User: An arginine on a loop of this thioesterase sits beside helices bearing acidic and hydrophobic side chains. What does that site want from a nanobody?

Target: MTEKEYPSRRNFSFFVDIPTRWMDSDVYGHVNNVEYYSYIDTAVNMHLVKKVMLNPNTASVFGVVAETGCKFFKEIQHPDIVEAGIRVMRIGNSSVTYQVALFRHSDGSLAALGHFVHVYVDRKTRRPKTVPDAFRGELNKLIT

Starting nanobody: EVQLVESGGGLVQAGGSLRLSCVASGITLGNGLTAWYRQPPGNERDWVATILRNVTVYADSVKGRFTVSRDNAKNTLYLQMNSLEPEDTATYYCWDMGHGIWGQGTLVTVSS

The two are predicted to dock like this:
Amino acid sequence: MTEKEYPSRRNFSFFVDIPTRWMDSDVYGHVNNVEYYSYIDTAVNMHLVKKVMLNPNTASVFGVVAETGCKFFKEIQHPDIVEAGIRVMRIGNSSVTYQVALFRHSDGSLAALGHFVHVYVDRKTRRPKTVPDAFRGELNKLIT
Amino acid sequence: EVQLVESGGGLVQAGGSLRLSCVASGITLGNGLTAWYRQPPGNERDWVATILRNVTVYADSVKGRFTVSRDNAKNTLYLQMNSLEPEDTATYYCWDMGHGIWGQGTLVTVSS
Repeated sequence: MTEKEYPSRRNFSFFVDIPTRWMDSDVYGHVNNVEYYSYIDTAVNMHLVKKVMLNPNTASVFGVVAETGCKFFKEIQHPDIVEAGIRVMRIGNSSVTYQVALFRHSDGSLAALGHFVHVYVDRKTRRPKTVPDAFRGELNKLIT
Repeated sequence: EVQLVESGGGLVQAGGSLRLSCVASGITLGNGLTAWYRQPPGNERDWVATILRNVTVYADSVKGRFTVSRDNAKNTLYLQMNSLEPEDTATYYCWDMGHGIWGQGTLVTVSS
């Protein structure tokens, strides 16, 4: 088996800083693993807000989470900042697959590596729709 | 009935401050993505600020002057507007992404 290297910070081109909250923690002071998925979701959506600016004219189309998963490497302790880096692994007709890396600000280490799949749908019908051209343009910039 | 209701608009002099409120009923704002937009007279609606979870982001034109916040106990989104300029004159709307709903708006007029 070939040895796989985990991605470094340099492999990601867009970052969101997400401060931890005390309520993220379990009774032992470590961030609950459920919250890692919240950090992943926040990073993906904040990229769309910052780069595509959710326009009222496009409000009828939005992404739903079709799949997400996470490999955990290190615990995060409050207080810290989660530096969430995203990149795009694949853009389909109506779907986008991201990789999201969660780095601890406190020591710069990789705490988790996750994947996240958006399927774009019509808000009313919930049927899949083509990823909007403006979204696709910005998402292409994240393919590395 | 699901609705968002903005309040706190009015006439204010340049350099002044206002705090807008957006009260949600029939839905819970929670950690969701909610935002402020504004529509200047005779113009299209422009994005102002967004909050998702505990992360906030602002349009360049308001950064440093406006602060978005949320009080989940009151199910209310706020926009604190400081150092107001005549160019901030607009109807301000709150928006909830999860449900795709808008409020009715509150008018802010900034006199020179």

Reply: The structures and outcomes here are a model's predictions, plausible but never measured. Numbering runs sequentially along each chain, without an antibody scheme.

That arginine is target R21. Beside it, the binder's CDR2 residue R53 forms salt bridges with target D24 and E35. Binder L33, L52, V55 and V57 cover target T42, M46 and V49, while the CDR3 backbone hydrogen-bonds to target R123.

User: Gain, loss or no change from L52P/R53K/G100A?

Reply: A large predicted loss. L52 lay against target T42 and M46, R53 supplied the salt bridges, and G100 grazed target R123. The candidate has no reliable pose, so distortion of CDR2 by proline is only a possibility.

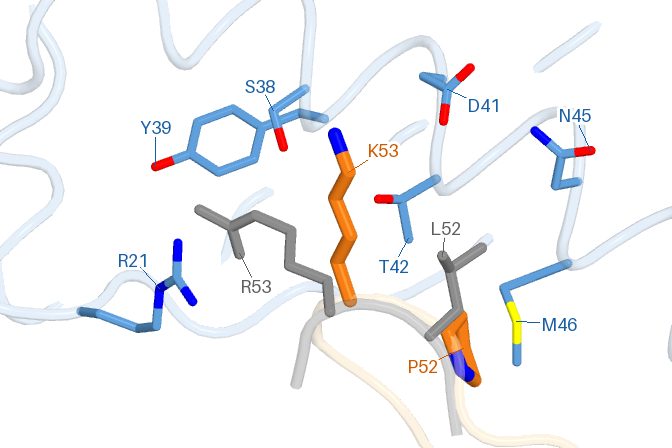
L52P/R53K overlaid on the starting pose near target R21, T42 and M46, with old side chains gray, new ones orange and target residues blue. Throughout, dashed lines are the polar contacts of just the one model drawn; the description keeps to bonds found in a majority of the models.

User: Would R53H/V55R/M97V tighten or loosen the grip?

Reply: Loosen it sharply, the model predicts, leaving no dependable placement. Histidine may fail to replace R53's salt bridges, and V55R puts charge where valine met target I18, T42 and M46. M97V also shortens a CDR3 side chain that touched target L54.

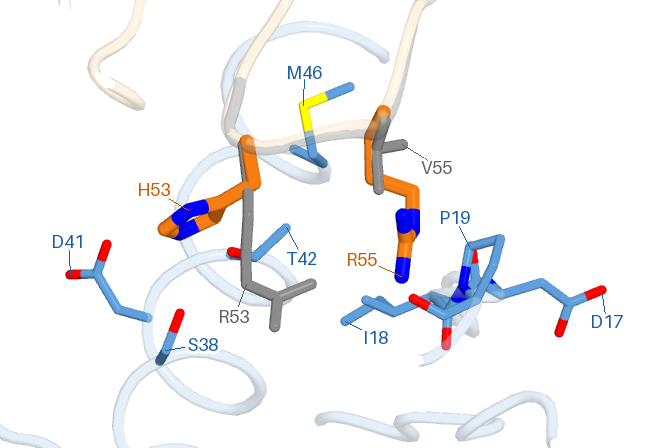
R53H/V55R overlaid on the starting pose near target I18, S38 and M46.

User: Would dropping R53S/N54F/G98I from the panel mean missing a better binder?

Reply: No, predicted binding declines steeply, and the pose is uncertain. Serine lacks arginine's charge and reach. N54 hydrogen-bonded to the backbone of target P19, and G98's backbone to target R123; bulky hydrophobic replacements might disturb either.

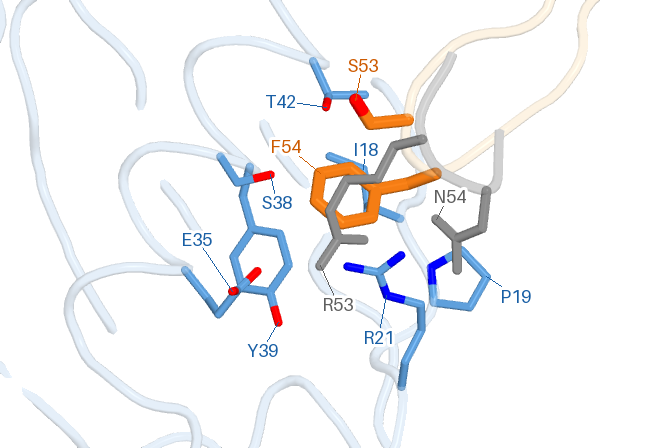
R53S/N54F overlaid on the starting pose near target P19, R21 and E35.

User: Is N54G/V57E an upgrade?

Reply: No, a predicted downgrade. Glycine gives up the hydrogen bond to target P19 and the packing against R21. E57 still meets target M46 and K50, but forms no salt bridge to offset placing charge beside methionine. Either substitution could be responsible.

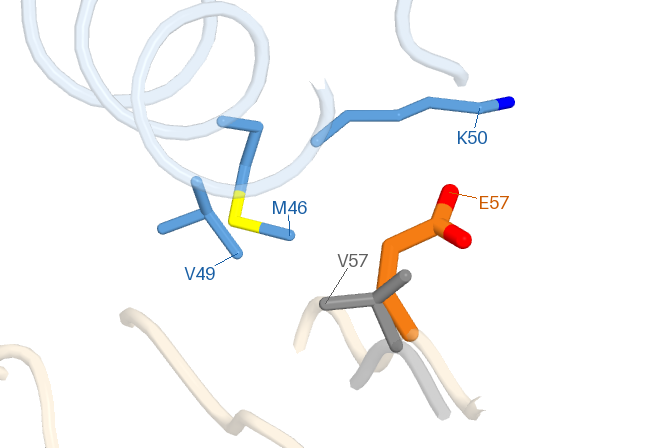
V57E beside target M46, V49 and K50.

User: How does M97H/G98K compare with the current lead?

Reply: It probably outperforms it, by prediction, and both substitutions carry forward. In CDR3, H97 trades contact with target L54 for M53 and F62, and hydrogen-bonds to the backbone of A59. K98 keeps the backbone bond to target R123. Histidine's ability to both pack and hydrogen-bond may help, though its effect isn't isolated.

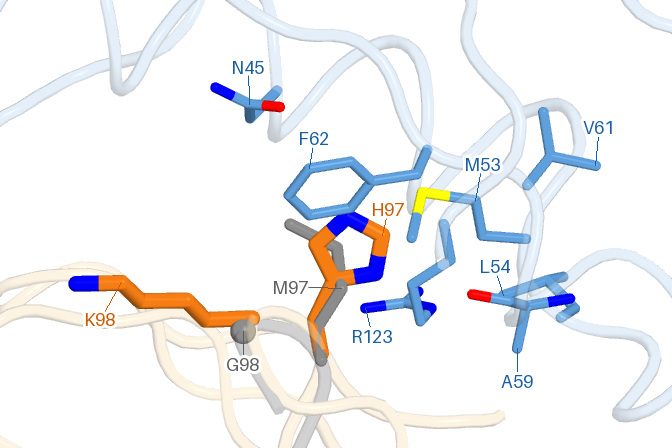
M97H/G98K among target M53, A59, F62 and R123.

User: Does R53K/V57S/H99Y strengthen the binder's hold?

Reply: No, modelled binding gets much weaker. K53 keeps the charge but loses the salt bridges and the hydrogen bond to target S38, suggesting that arginine's length and forked tip matter. S57 also gives up most contact with target M46 and K50. Y99, like histidine, only brushes target R123.

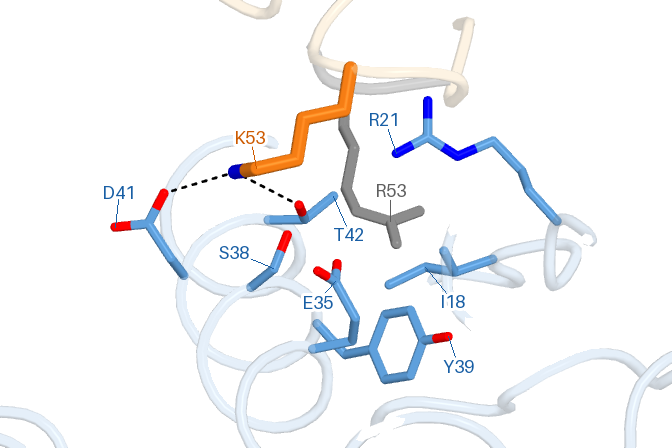
R53K near target R21, E35 and S38.

User: Gain, loss or no change from L33A/L52D?

Reply: A large computed loss. In CDR1, alanine scarcely reaches target V49, which leucine covered. D52 keeps target T42 but loses N45 and M46, and sits near the negatively charged D41. Lost packing and repulsion plausibly combine.

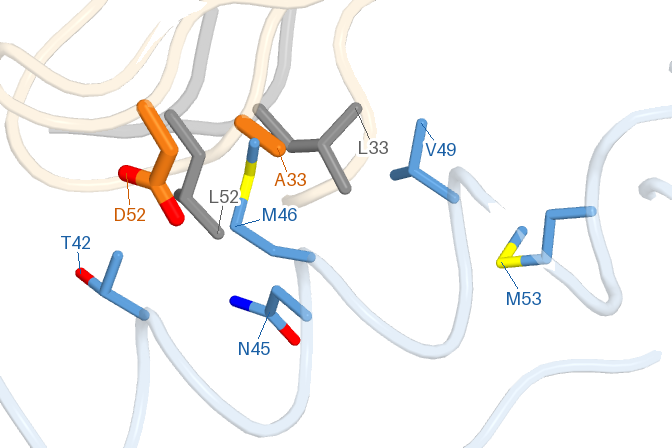
L33A/L52D facing target T42, M46 and V49.

User: Would L52Y/N54H/W95M tighten or loosen the grip?

Reply: Tighten it, in the prediction, making this the current lead. Y52 hydrogen-bonds to target D41 while still resting on T42; a hydroxyl donor should suit that acid better than aspartate does. H54 preserves the contacts with target P19 and R21, and CDR3's M95 meets target V49 where tryptophan met M53 and A59. Credit belongs to the set.

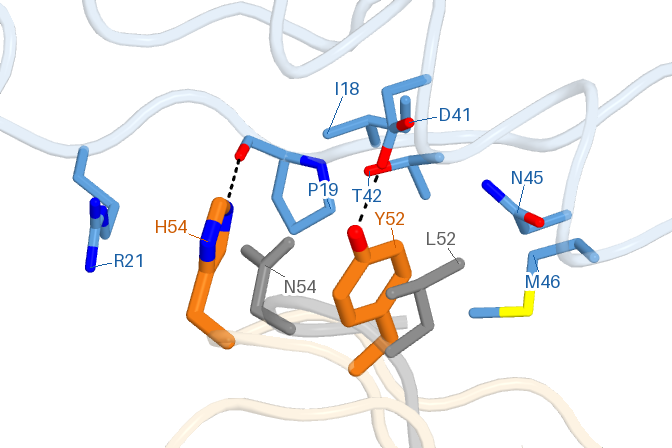
L52Y/N54H beside target P19, R21, D41 and T42.

User: Would dropping L33I/T50V/K98F mean missing a better binder?

Reply: No, expected binding falls a long way. I33 keeps target V49 but loses N45, CDR2's V50 contacts target V49 instead of M46, and F98 adds target F62. Binder Y37 and M95 both lose contacts with target V49, so the branched replacements may unsettle the fit there.

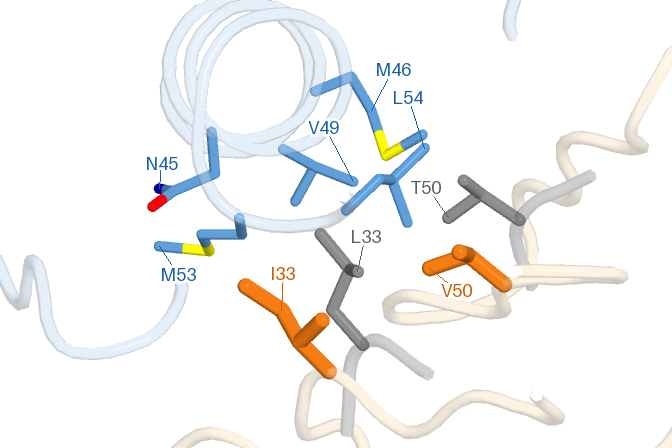
L33I/T50V near target N45, M46 and V49.

User: Is L33Y/T50Y/H97D an upgrade?

Reply: No, a severe predicted downgrade, without a trustworthy pose. In the current lead, L33 and T50 fit against target N45, M46 and V49, where tyrosines may be too large. H97 now hydrogen-bonds to target N45 and touches V49 and M53, hydrophobic neighbors unlikely to welcome aspartate.

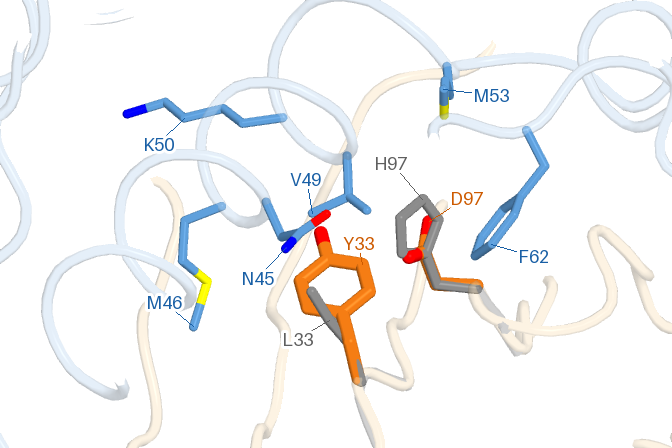
L33Y/H97D overlaid on the lead's pose near target N45, V49 and M53.

User: How does T50E/K98R/G100N compare with the current lead?

Reply: It probably underperforms by far, and the model cannot place it reliably. T50E brings charge to a position against target M46. K98 bonded to target R123 through its backbone and G100 skimmed target A59 and R123, so their contacts offer little explanation.

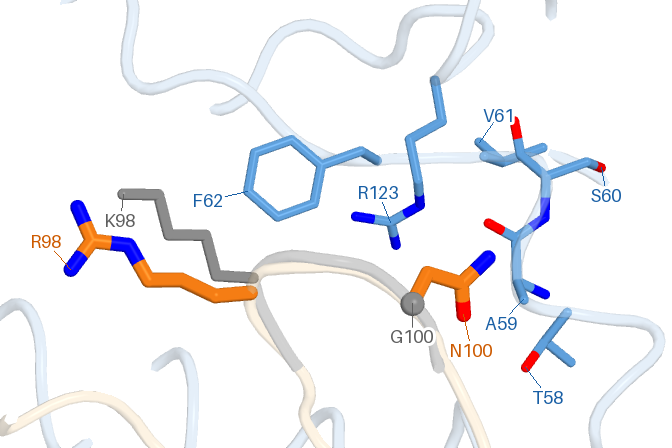
K98R/G100N overlaid on the lead's pose near target A59, F62 and R123.

User: Does L33W/R53D strengthen the hold?

Reply: No, predicted binding is far weaker, with no settled pose. Tryptophan may overfill leucine's place against target N45 and V49. R53 lies against target S38 in the lead, and reversing its charge could repel the target's nearby E35.

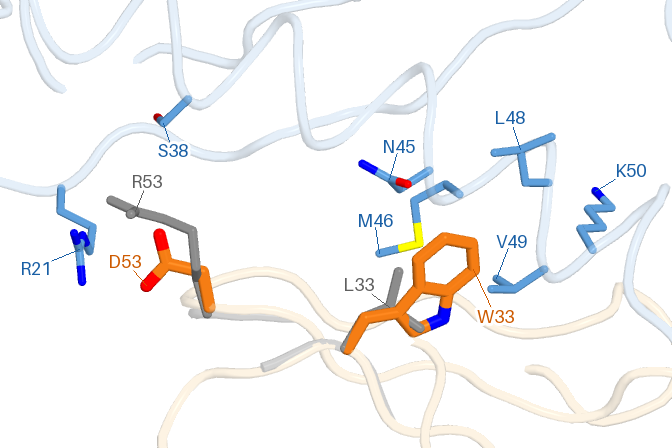
L33W/R53D overlaid on the lead's pose near target S38, N45 and V49.

User: Gain, loss or no change from T34N/H54Q/V57W?

Reply: A predicted gain, and all three enter the current lead. W57 keeps target M46, adds V16 and T42, and hydrogen-bonds to the backbone of D17, spanning helix and strand. Q54 surrenders target P19 and R21, and CDR1 position 34 makes no lasting contact before or after. The broad indole ring is the likeliest contributor, though untested alone.

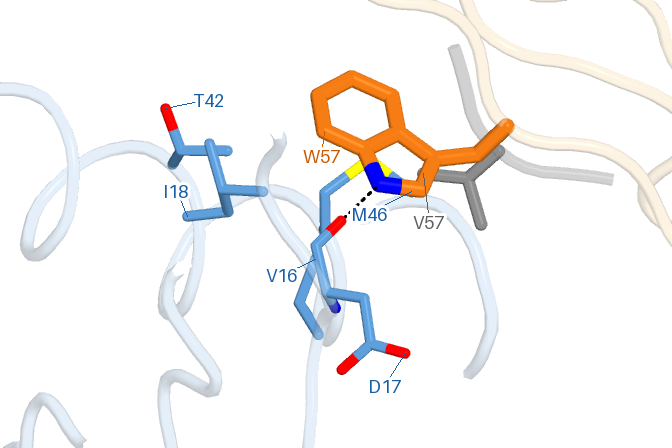
V57W among target V16, D17, T42 and M46.

User: Would L33T/G100A tighten or loosen the grip?

Reply: Loosen it greatly, by prediction. The smaller, more polar T33 loses target N45 and hardly reaches V49. A100 loses glycine's faint contacts, and the binder's framework W102 leaves target L54 and N55. Poorer packing or altered CDR3 shape could explain it.

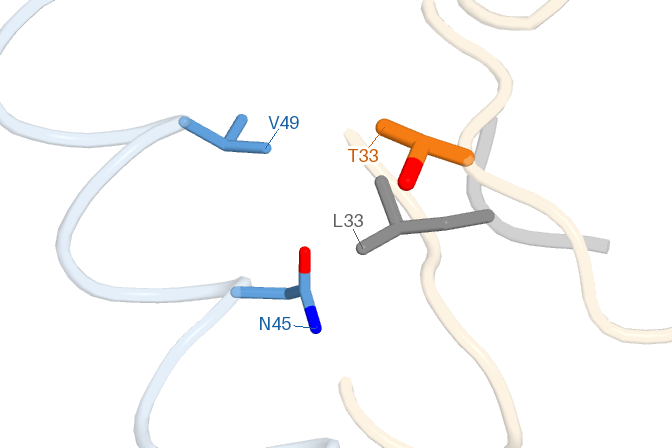
L33T beside target N45 and V49.

User: Would dropping L33I/A35L/Q54R mean missing a better binder?

Reply: No, computed binding drops heavily despite new contacts. I33 keeps leucine's partners, CDR1's L35 gains target M53, and R54 forms salt bridges with target D24 and E35, close to the like-charged R21. However, the pose shifts: binder Y37 loses its bond to target V49 and its packing against L54, and binder W47 loses target K50. Those framework losses may outweigh the additions.

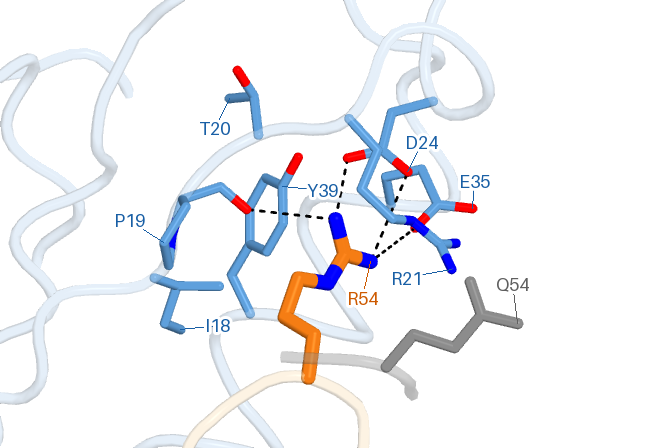
Q54R near target P19, R21, D24 and E35.

User: Which design comes out best, and what does this target want?

Reply: The lead carrying T34N/L52Y/N54Q/V57W/W95M/M97H/G98K, which is predicted to bind far better than the start, with a confidently modelled interface.

Final nanobody: EVQLVESGGGLVQAGGSLRLSCVASGITLGNGLNAWYRQPPGNERDWVATIYRQVTWYADSVKGRFTVSRDNAKNTLYLQMNSLEPEDTATYYCMDHKHGIWGQGTLVTVSS

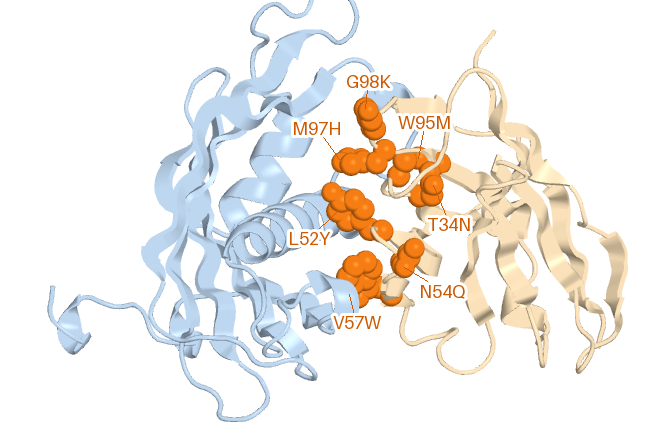
The final complex, with the target pale blue, the binder pale orange and side chains that differ from the start as orange spheres.

In CDR2, the predictions favor arginine at 53 for target E35 and S38, a hydrogen-bonding aromatic at 52 for target D41, and tryptophan at 57 across target V16, T42 and M46. Around target N45, M46 and V49, they favor the binder's moderately sized L33, T50, M95 and H97. Framework Y37, W47 and W102 extend the interface, and the backbone at binder position 98 holds target R123.

Because substitutions come in groups, these preferences are inferences. Still, every candidate replacing L33, T50 or R53 fares far worse, even with similar side chains. The predictions favor keeping those three, and avoiding acids beside target D41 or M46 and new contacts that come at the framework's expense.